# Side-chain swaps in a nanobody against a PqqD family protein

The target is a PqqD family protein from Holdemanella.

Target sequence: MKLKDNFITHMSNGEQILVDVSGEFSGLIRNNESAARIVDCLKTETSVSKIVEQLSLEYEASNEELESAVKTVIDKLRSVGAIDE

Starting nanobody, numbered sequentially along the chain: QVQLQESGGGLVQAGGSLRLSCAASGTISSIYNMGWYRQAPGKEREFVATIFSSGSTKYADSVKGRFTISRDNAKNTVYLQMNSLKPEDTAVYYCAVRERTGSSPLSGRQYWGQGTQVTVSS

Predicted complex (target, then binder):
């Protein structure tokens, strides 16, 4: 799975801003630091398990907590059509 | 407001060593971890190493066995000892500090330094 190329990110005041430059989704997504890291991992072809493995190096959290956070971010991105399966 | 100041970057020949330092100043209530990221031109910022408040350390595979992270809690300072440097280690190195703002590490605020250039010549 991967973030679609028409969804672009940039940082603003400690938040990641995600927008759809195609215009099909007409809102803004705001991500905190950990959600932004998850979205950044999705900029290349990846999986839930690969993202959790990377985050386990950066955060002292259980695999269950990391997996839950990753799935929550992916589900939100899917709801706005931002994921290439 | 937390400010991070990196130092110790520079030019070094392959096989050489550098020691980076990062001092945190300002008001920070509780530090979850301190660490280093790096970014080469045209590449995404990548994780290098971190030390958690527990004393536990984690490293990217590309630097294991060559880099050592350590911390001076009294000075709120983190160090990165970089040995056996390779041209591939050439990047801007950024200090990062994650503050505890809740019960989860995933909710912590992250502060970034300005970066210090490390250049490894062949």
């Amino acid at each position: 799975m991967k973030l679609k190329d028409n969804f672009i990110t940039h940082m603003s005041n400690g938040e990641q801003i995600l927008v759809d430059v195609s215009g099909e989704f007409s809102g803004l997504i705001r991500n905190n630091e950990s959600a932004a890291r998850i979205v950044d991992c999705l900029k290349t072809e990846t999986s839930v398990s690969k993202i959790v493995e990377q985050l386990s190096l950066e955060y002292e959290a259980s695999n269950e907590e990391l997996e839950s956070a990753v799935k929550t971010v992916i589900d939100k991105l899917r709801s706005v059509g931002a994921i290439d399966e | 407001q937390v400010q991070l100041q990196e130092s110790g970057g520079g030019l070094v020949q392959a096989g050489g060593s550098l020691r980076l330092s990062c001092a945190a100043s300002g008001t920070i209530s509780s530090i979850y971890n301190m660490g280093w990221y790096r970014q080469a031109p045209g590449k995404e910022r990548e994780f290098v190493a971190t030390i958690f408040s527990s004393g536990s350390t984690k490293y990217a595979d590309s630097v294991k066995g060559r880099f050592t992270i350590s911390r001076d809690n009294a000075k709120n300072t983190v160090y990165l000892q970089m040995n056996s440097l390779k041209p591939e280690d050439t990047a801007v190195y950024y200090c990062a500090v994650r503050e505890r703002t809740g019960s989860s590490p995933l909710s912590g605020r992250q502060y970034w330094g300005q970066g210090t250039q490390v250049t490894v010549s062949s």

Nothing here is measured experimentally; all structures and binding effects are computational predictions.

## Ser54Asp, Arg98Ile and Ser104Trp

With Ser54Asp, Arg98Ile and Ser104Trp in place, the binder is predicted to fall far short of its parent, the starting design. In the parent, CDR2 residue Ser54 hydrogen-bonds to target Glu60. In CDR3, Ser104 bonds to target Glu65, while Arg98 bonds to the backbone of target Glu58 and rests on target Tyr59. The variant has no reliable pose. Losing these donors and adding negative charge beside an acidic surface may both contribute.

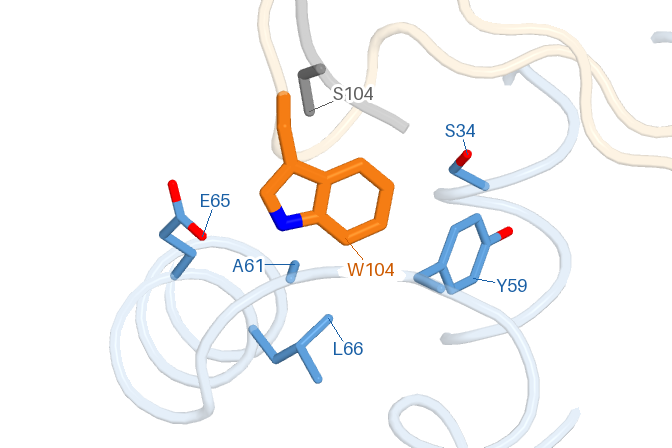
Ser104Trp near target Tyr59, Ala61 and Glu65, with the old side chain gray, the new one orange and target residues blue. The close-ups each come from a single predicted structure, whose polar contacts are dashed; the description keeps to bonds found in a majority of the models.

## Leu106His

The Leu106His swap in CDR3 seems to hurt predicted binding. Leucine packs against target Ser34, Tyr59, Glu65 and Leu66, and its backbone hydrogen-bonds to Ser34. Histidine only grazes Ser34. Binder Tyr32 gains contact with target Tyr59, but binder Tyr37, Ser104 and Gln110 lose contacts with target Glu58, Glu65 and Glu33, respectively. A flat, polar ring probably fits this partly hydrophobic pocket poorly.

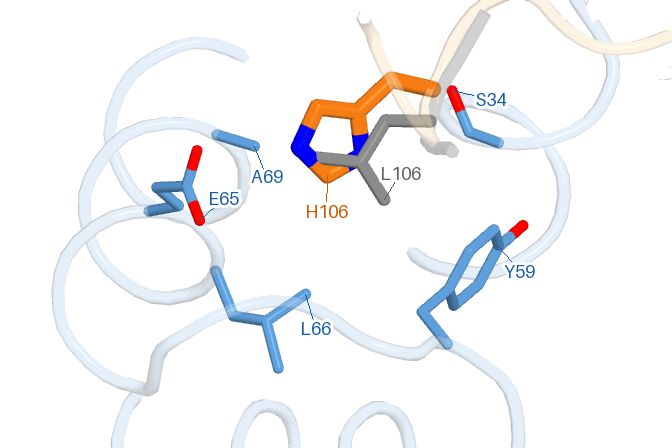
Leu106His with target Ser34, Tyr59, Glu65 and Leu66.

## Tyr32Thr, Ser104Asn and Leu106Gln

The complex bearing Tyr32Thr, Ser104Asn and Leu106Gln is predicted to be much looser than the parent's. The swaps remove a CDR1 tyrosine that packs on target Glu60 and bonds to its backbone, lengthen the partner of target Glu65, and replace the pocket leucine with a polar amide. The variant cannot be placed with confidence, and the effects cannot be separated.

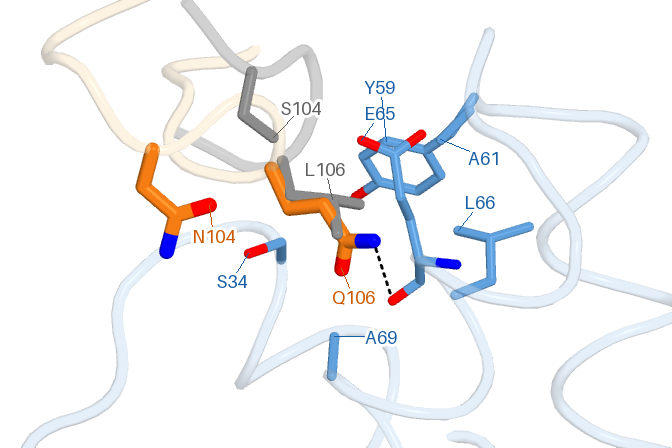
Leu106Gln and Ser104Asn near target Ser34, Tyr59, Glu65 and Leu66.

## Leu106Ile

With Leu106Ile in place, the binder appears to underperform the parent in the prediction. Isoleucine still touches target Ser34 and Tyr59 and reaches Ala69, but gives up Glu65, Leu66 and the backbone bond to Ser34. A new bond from binder Ser56 to target Glu60 does not compensate. Since the two side chains are isomers, shape seems to matter beyond hydrophobicity.

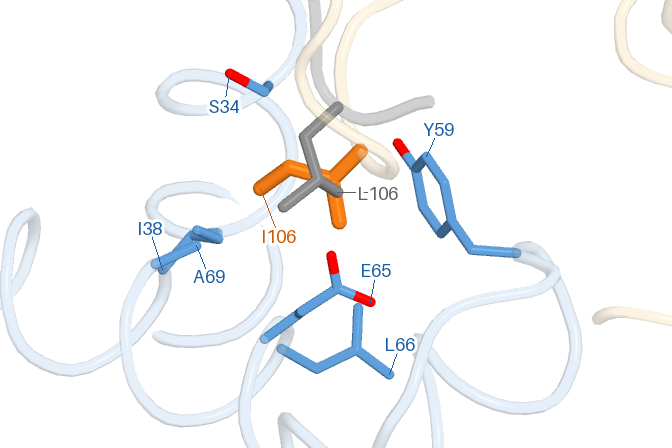
Leu106Ile among target Ser34, Tyr59, Leu66 and Ala69.

## Tyr59Phe

The binder's Tyr59Phe swap in CDR2 seems to do essentially nothing to predicted binding. Either ring only brushes target Leu57, so the hydroxyl probably contributes little. The parent is retained.

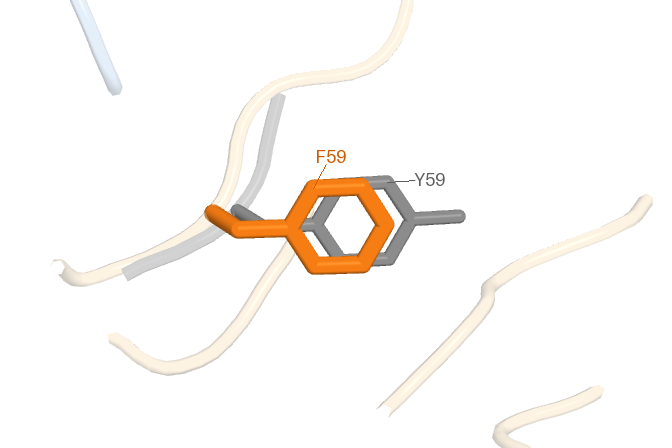
The binder's Tyr59Phe swap, with no target residue close enough to be drawn.

## Ser103Pro, Pro105Ser and Gln110Ile

The complex bearing the CDR3 swaps Ser103Pro, Pro105Ser and Gln110Ile is likely tighter than the parent's, according to the prediction. Where Pro105 packs on target Ala61, Ser105 lies against target Glu60 and hydrogen-bonds to its backbone. Position 110 stays against target Glu33, and position 103 has no lasting contact in either form.

Binder Asn33 also gains a bond to the backbone of target Glu58, and binder Arg98 forms a salt bridge with target Glu33. Moving the proline may reshape the loop favorably, although no swap can be credited alone. This variant becomes the parent.

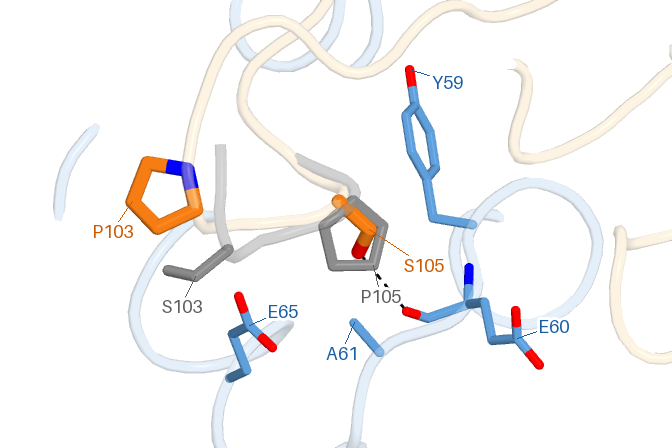
Pro105Ser and Ser103Pro near target Tyr59, Glu60, Ala61 and Glu65.

## Phe52Trp

With Phe52Trp in CDR2, the binder is expected to bind less well than the parent. Phenylalanine covers target Glu58, Tyr59 and Glu60; the larger tryptophan trades Glu58 for Leu57. Binder Tyr32 gains packing on target Glu60, binder Arg100 a salt bridge to it, and binder Thr50 a bond to the backbone of target Leu57. These added contacts leave the decline unexplained.

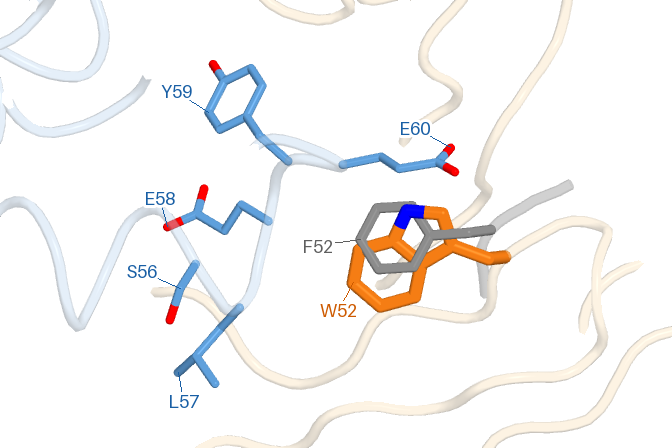
Phe52Trp beside target Leu57, Glu58, Tyr59 and Glu60.

## Arg98Met, Leu106Ile and Gly108Tyr

Together, Arg98Met, Leu106Ile and Gly108Tyr seem to hurt predicted binding badly. No dependable pose emerges. Methionine cannot reproduce the arginine's salt bridge to target Glu33, isoleucine is already unfavorable on its own, and tyrosine adds bulk where a CDR3 glycine only skims that same glutamate. Any of these could contribute.

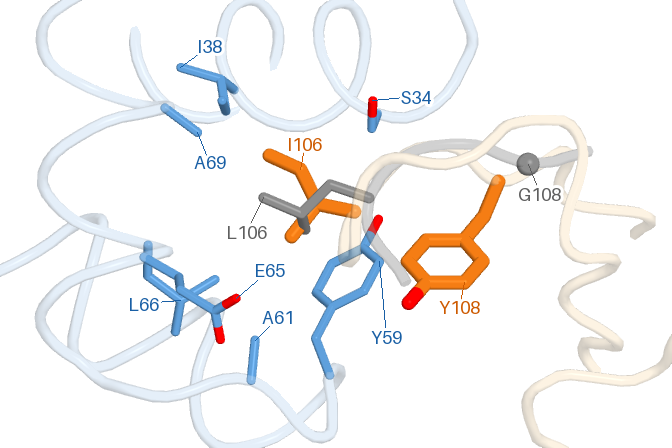
Leu106Ile and Gly108Tyr near target Ser34, Tyr59, Glu65 and Leu66.

## Phe52Asp, Ser104Asp and Leu106Tyr

The complex bearing Phe52Asp, Ser104Asp and Leu106Tyr is predicted to be far looser than the parent's, and its geometry is uncertain. One aspartate replaces the ring covering target Glu58 to Glu60, and the other replaces the serine bonded to target Glu65. Charge repulsion is plausible at both sites, and tyrosine may be too large for the leucine pocket.

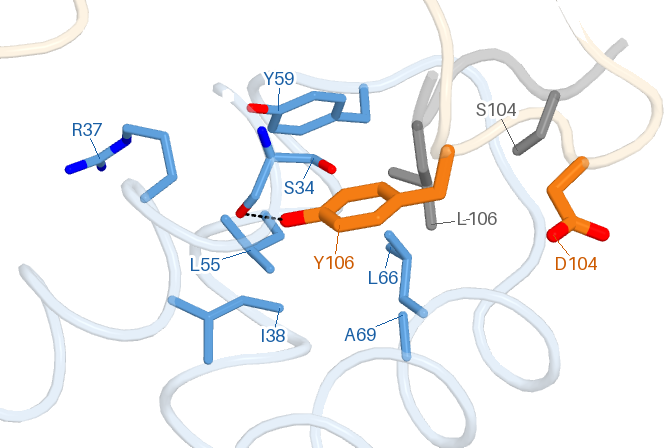
Leu106Tyr and Ser104Asp near target Ser34, Arg37, Tyr59 and Leu66.

## Ser105Asn

With Ser105Asn in place, the binder appears to outbind the parent in the prediction. Asparagine keeps the hydrogen bond to the backbone of target Glu60 but no longer packs on that residue. Binder Tyr32 now does so, and binder Arg98 gains a hydrogen bond to target Tyr59. The longer amide may hold the backbone bond while letting its neighbors settle better. The swap is carried forward.

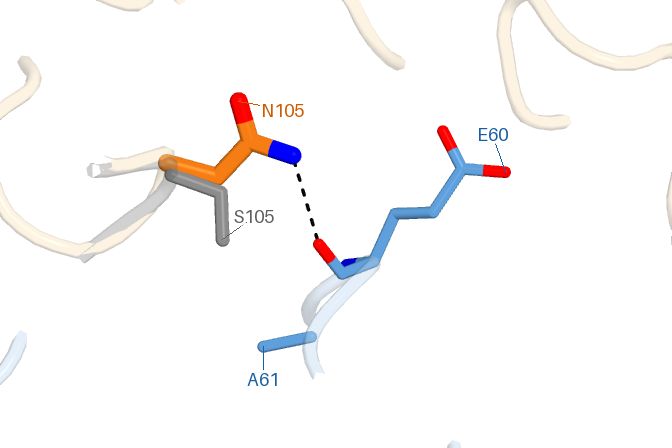
Ser105Asn beside target Glu60 and Ala61.

## Lys58Met

The Lys58Met swap in CDR2 seems to hurt predicted binding severely. Both side chains pack on target Leu57, but the pose shifts. Binder Arg98 loses its bond to target Tyr59, while binder Leu106 loses contact with target Leu66 and a backbone bond that the parent makes to target Asn32. Lysine's charge may help orient the binder on this acidic surface, though its own contacts do not explain the result.

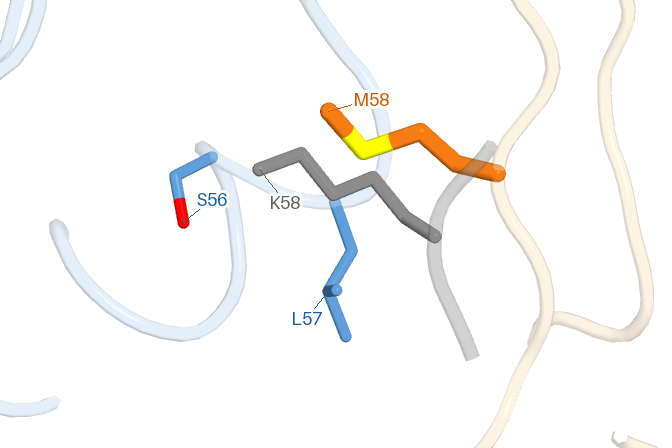
Lys58Met beside target Ser56 and Leu57.

## Tyr32Glu, Arg109Gln and Ile110Gln

The complex bearing Tyr32Glu, Arg109Gln and Ile110Gln is expected to be much looser than the parent's. Binder position 32 leaves target Glu60, on which binder Asn105 now packs. In CDR3, position 109 goes from no steady contact to grazing target Gly14, and position 110 stays on target Glu33.

Binder Arg98 loses the parent's salt bridge to target Glu58 and its bond to target Tyr59, and binder Leu106 loses its bond to target Asn32. Making the binder more negative by two charges may be part of the cost.

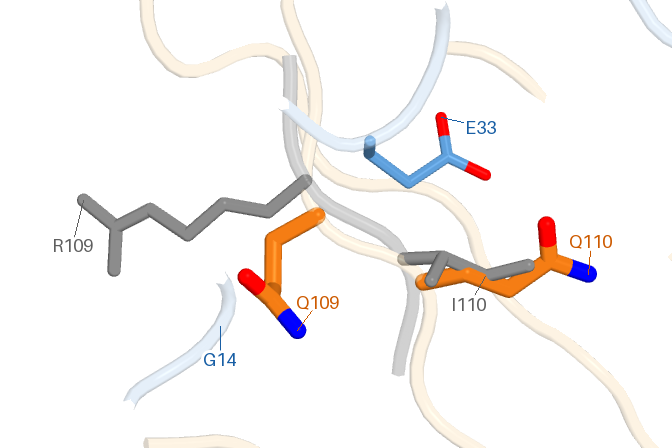
Ile110Gln and Arg109Gln with target Gly14 and Glu33.

## Lys58Arg, Thr101Gly and Asn105Ser

With Lys58Arg, Thr101Gly and Asn105Ser in place, the binder is predicted to underperform the parent by a wide margin. Arginine still packs on target Leu57, and CDR3 position 101 has no steady contact either way. Ser105 makes only glancing contacts, without asparagine's bond to the backbone of target Glu60.

Binder Tyr32 picks up a bond to that backbone and packs on target Tyr59, but the salt bridge from binder Arg98 to target Glu58 and the bond from binder Leu106 to target Asn32 disappear. Glycine may loosen the loop, although no swap is isolated here.

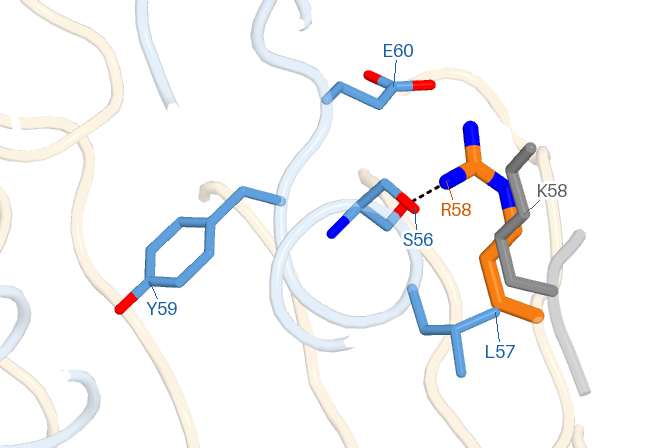
Lys58Arg near target Ser56, Leu57, Tyr59 and Glu60.

## Thr50Ser, Arg98Val and Leu106Met

The combination of Thr50Ser, Arg98Val and Leu106Met seems to hurt predicted binding greatly, leaving no trustworthy pose. Thr50 in CDR2 has only marginal contact with target Leu57. The parent's Arg98, however, forms salt bridges to target Glu33 and Glu58 and bonds to target Tyr59, which a short, nonpolar valine cannot do. Methionine may also fill the pocket less well than branched leucine.

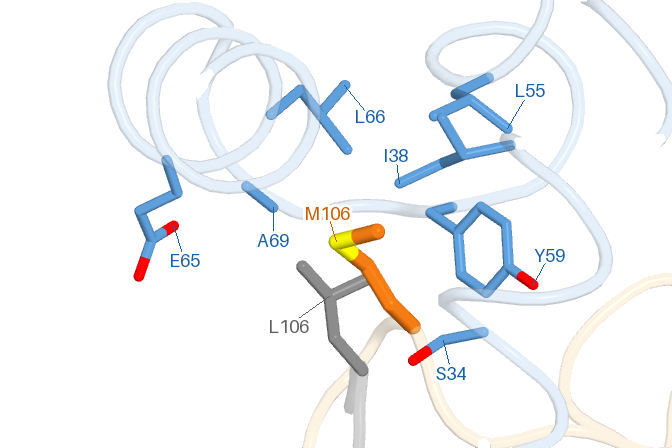
Leu106Met among target Ser34, Tyr59, Glu65 and Leu66.

## Leu106His

The complex bearing Leu106His on the current parent is predicted to be far looser than that parent's. Histidine keeps none of leucine's packing, nor its backbone bonds to target Asn32 and Ser34. Binder Arg98 loses hydrogen bonds to target Glu58 and Tyr59, and binder Ser104 releases target Glu65. Binder Tyr32 and Ser107 gain contact with target Tyr59, and Tyr32 bonds to the backbone of target Glu60, without making up the loss. Leucine thus seems to anchor the surrounding loop.

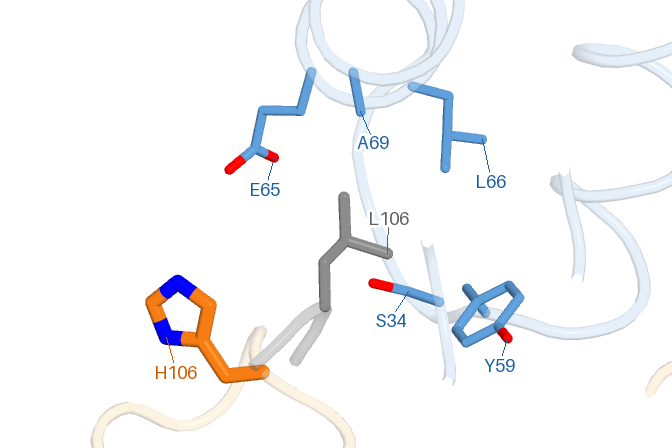
Leu106His with target Ser34, Tyr59, Leu66 and Ala69.

## Tyr32Leu

With Tyr32Leu in CDR1, the binder is predicted to outbind the parent. Tyrosine packs on target Glu60, whereas leucine has no persistent target contact. Binder Leu106 adds packing on target Ala61 but loses its bond to target Asn32, and binder Asn33 loses its bond to the backbone of target Glu58. The contacts do not readily explain the gain. This variant becomes the parent.

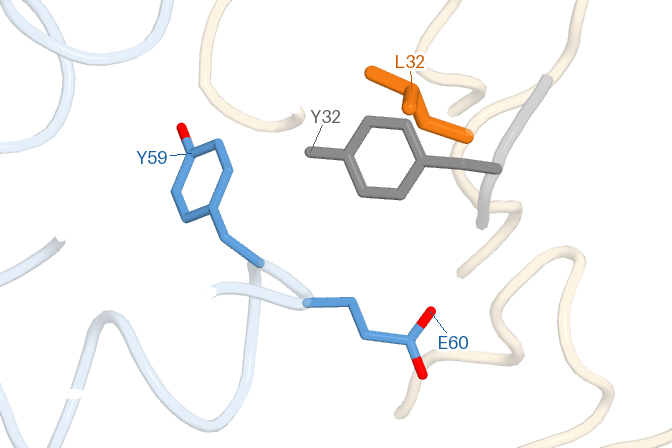
Tyr32Leu near target Tyr59 and Glu60.

## Leu106Pro

The Leu106Pro swap seems to hurt predicted binding sharply. The variant has no credible pose. Proline lacks a backbone NH, restricts the loop and is probably too short to match leucine's packing on target Ser34, Tyr59, Ala61, Glu65 and Leu66. The parent is retained.

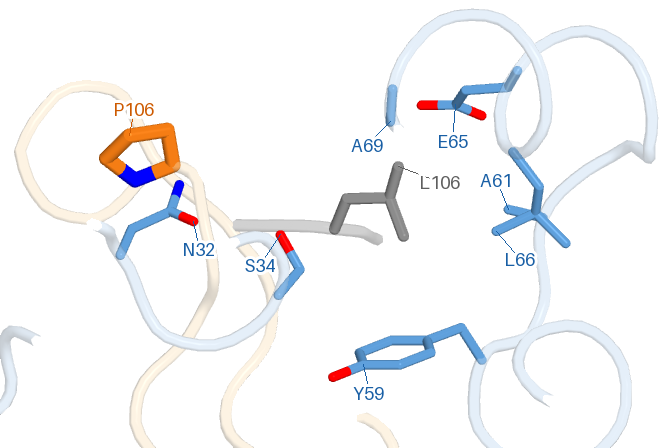
Leu106Pro laid onto the parent's pose, near target Asn32, Ser34, Tyr59 and Leu66.

## The resulting design

The best design carries Tyr32Leu, Ser103Pro, Pro105Asn (by way of serine) and Gln110Ile. It is predicted to bind far better than the starting nanobody, with a confidently modelled interface.

Final sequence: QVQLQESGGGLVQAGGSLRLSCAASGTISSILNMGWYRQAPGKEREFVATIFSSGSTKYADSVKGRFTISRDNAKNTVYLQMNSLKPEDTAVYYCAVRERTGPSNLSGRIYWGQGTQVTVSS

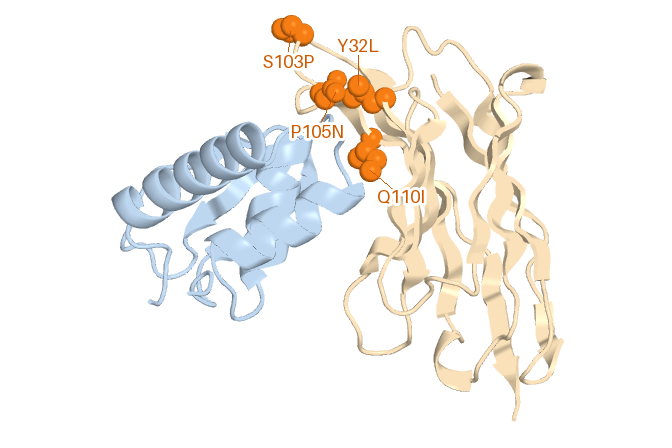
The whole final complex, with the target pale blue, the binder pale orange and side chains that differ from the start as orange spheres.

## What the target wants from a binder

The predictions favor a binder that covers the target's Leu57 to Ala61 stretch, where a helix gives way to a loop, and fills the adjacent pocket lined by target Ser34, Tyr59, Ala61, Glu65 and Leu66. Leucine at binder position 106 suits that pocket, with its backbone bonded to Ser34. Histidine, isoleucine and proline each fare worse as single swaps.

The surrounding glutamates appear to call for positive charge and hydrogen-bond donors. Binder Arg98 bridges target Glu33 and Glu58 and engages target Tyr59. Every variant lacking it fares far worse, though always alongside other swaps. Binder Tyr37, Ser54 and Ser104 bond to target Glu58, Glu60 and Glu65, respectively, and asparagine is favored over serine at binder position 105 for bonding to the backbone of target Glu60.

Binder Phe47 and Phe52 supply aromatic cover for target Leu57 through Glu60, with phenylalanine preferred to tryptophan at 52. Binder Lys58 rests on target Leu57 and is best kept, while binder Ile110 packs on target Glu33. Leucine is favored over tyrosine at binder position 32 despite lacking a steady contact.

The predictions argue against replacing binder Leu106, removing the positive charge at binder position 58 or 98 and, on evidence from combined swaps only, adding acidic side chains opposite the target's glutamates.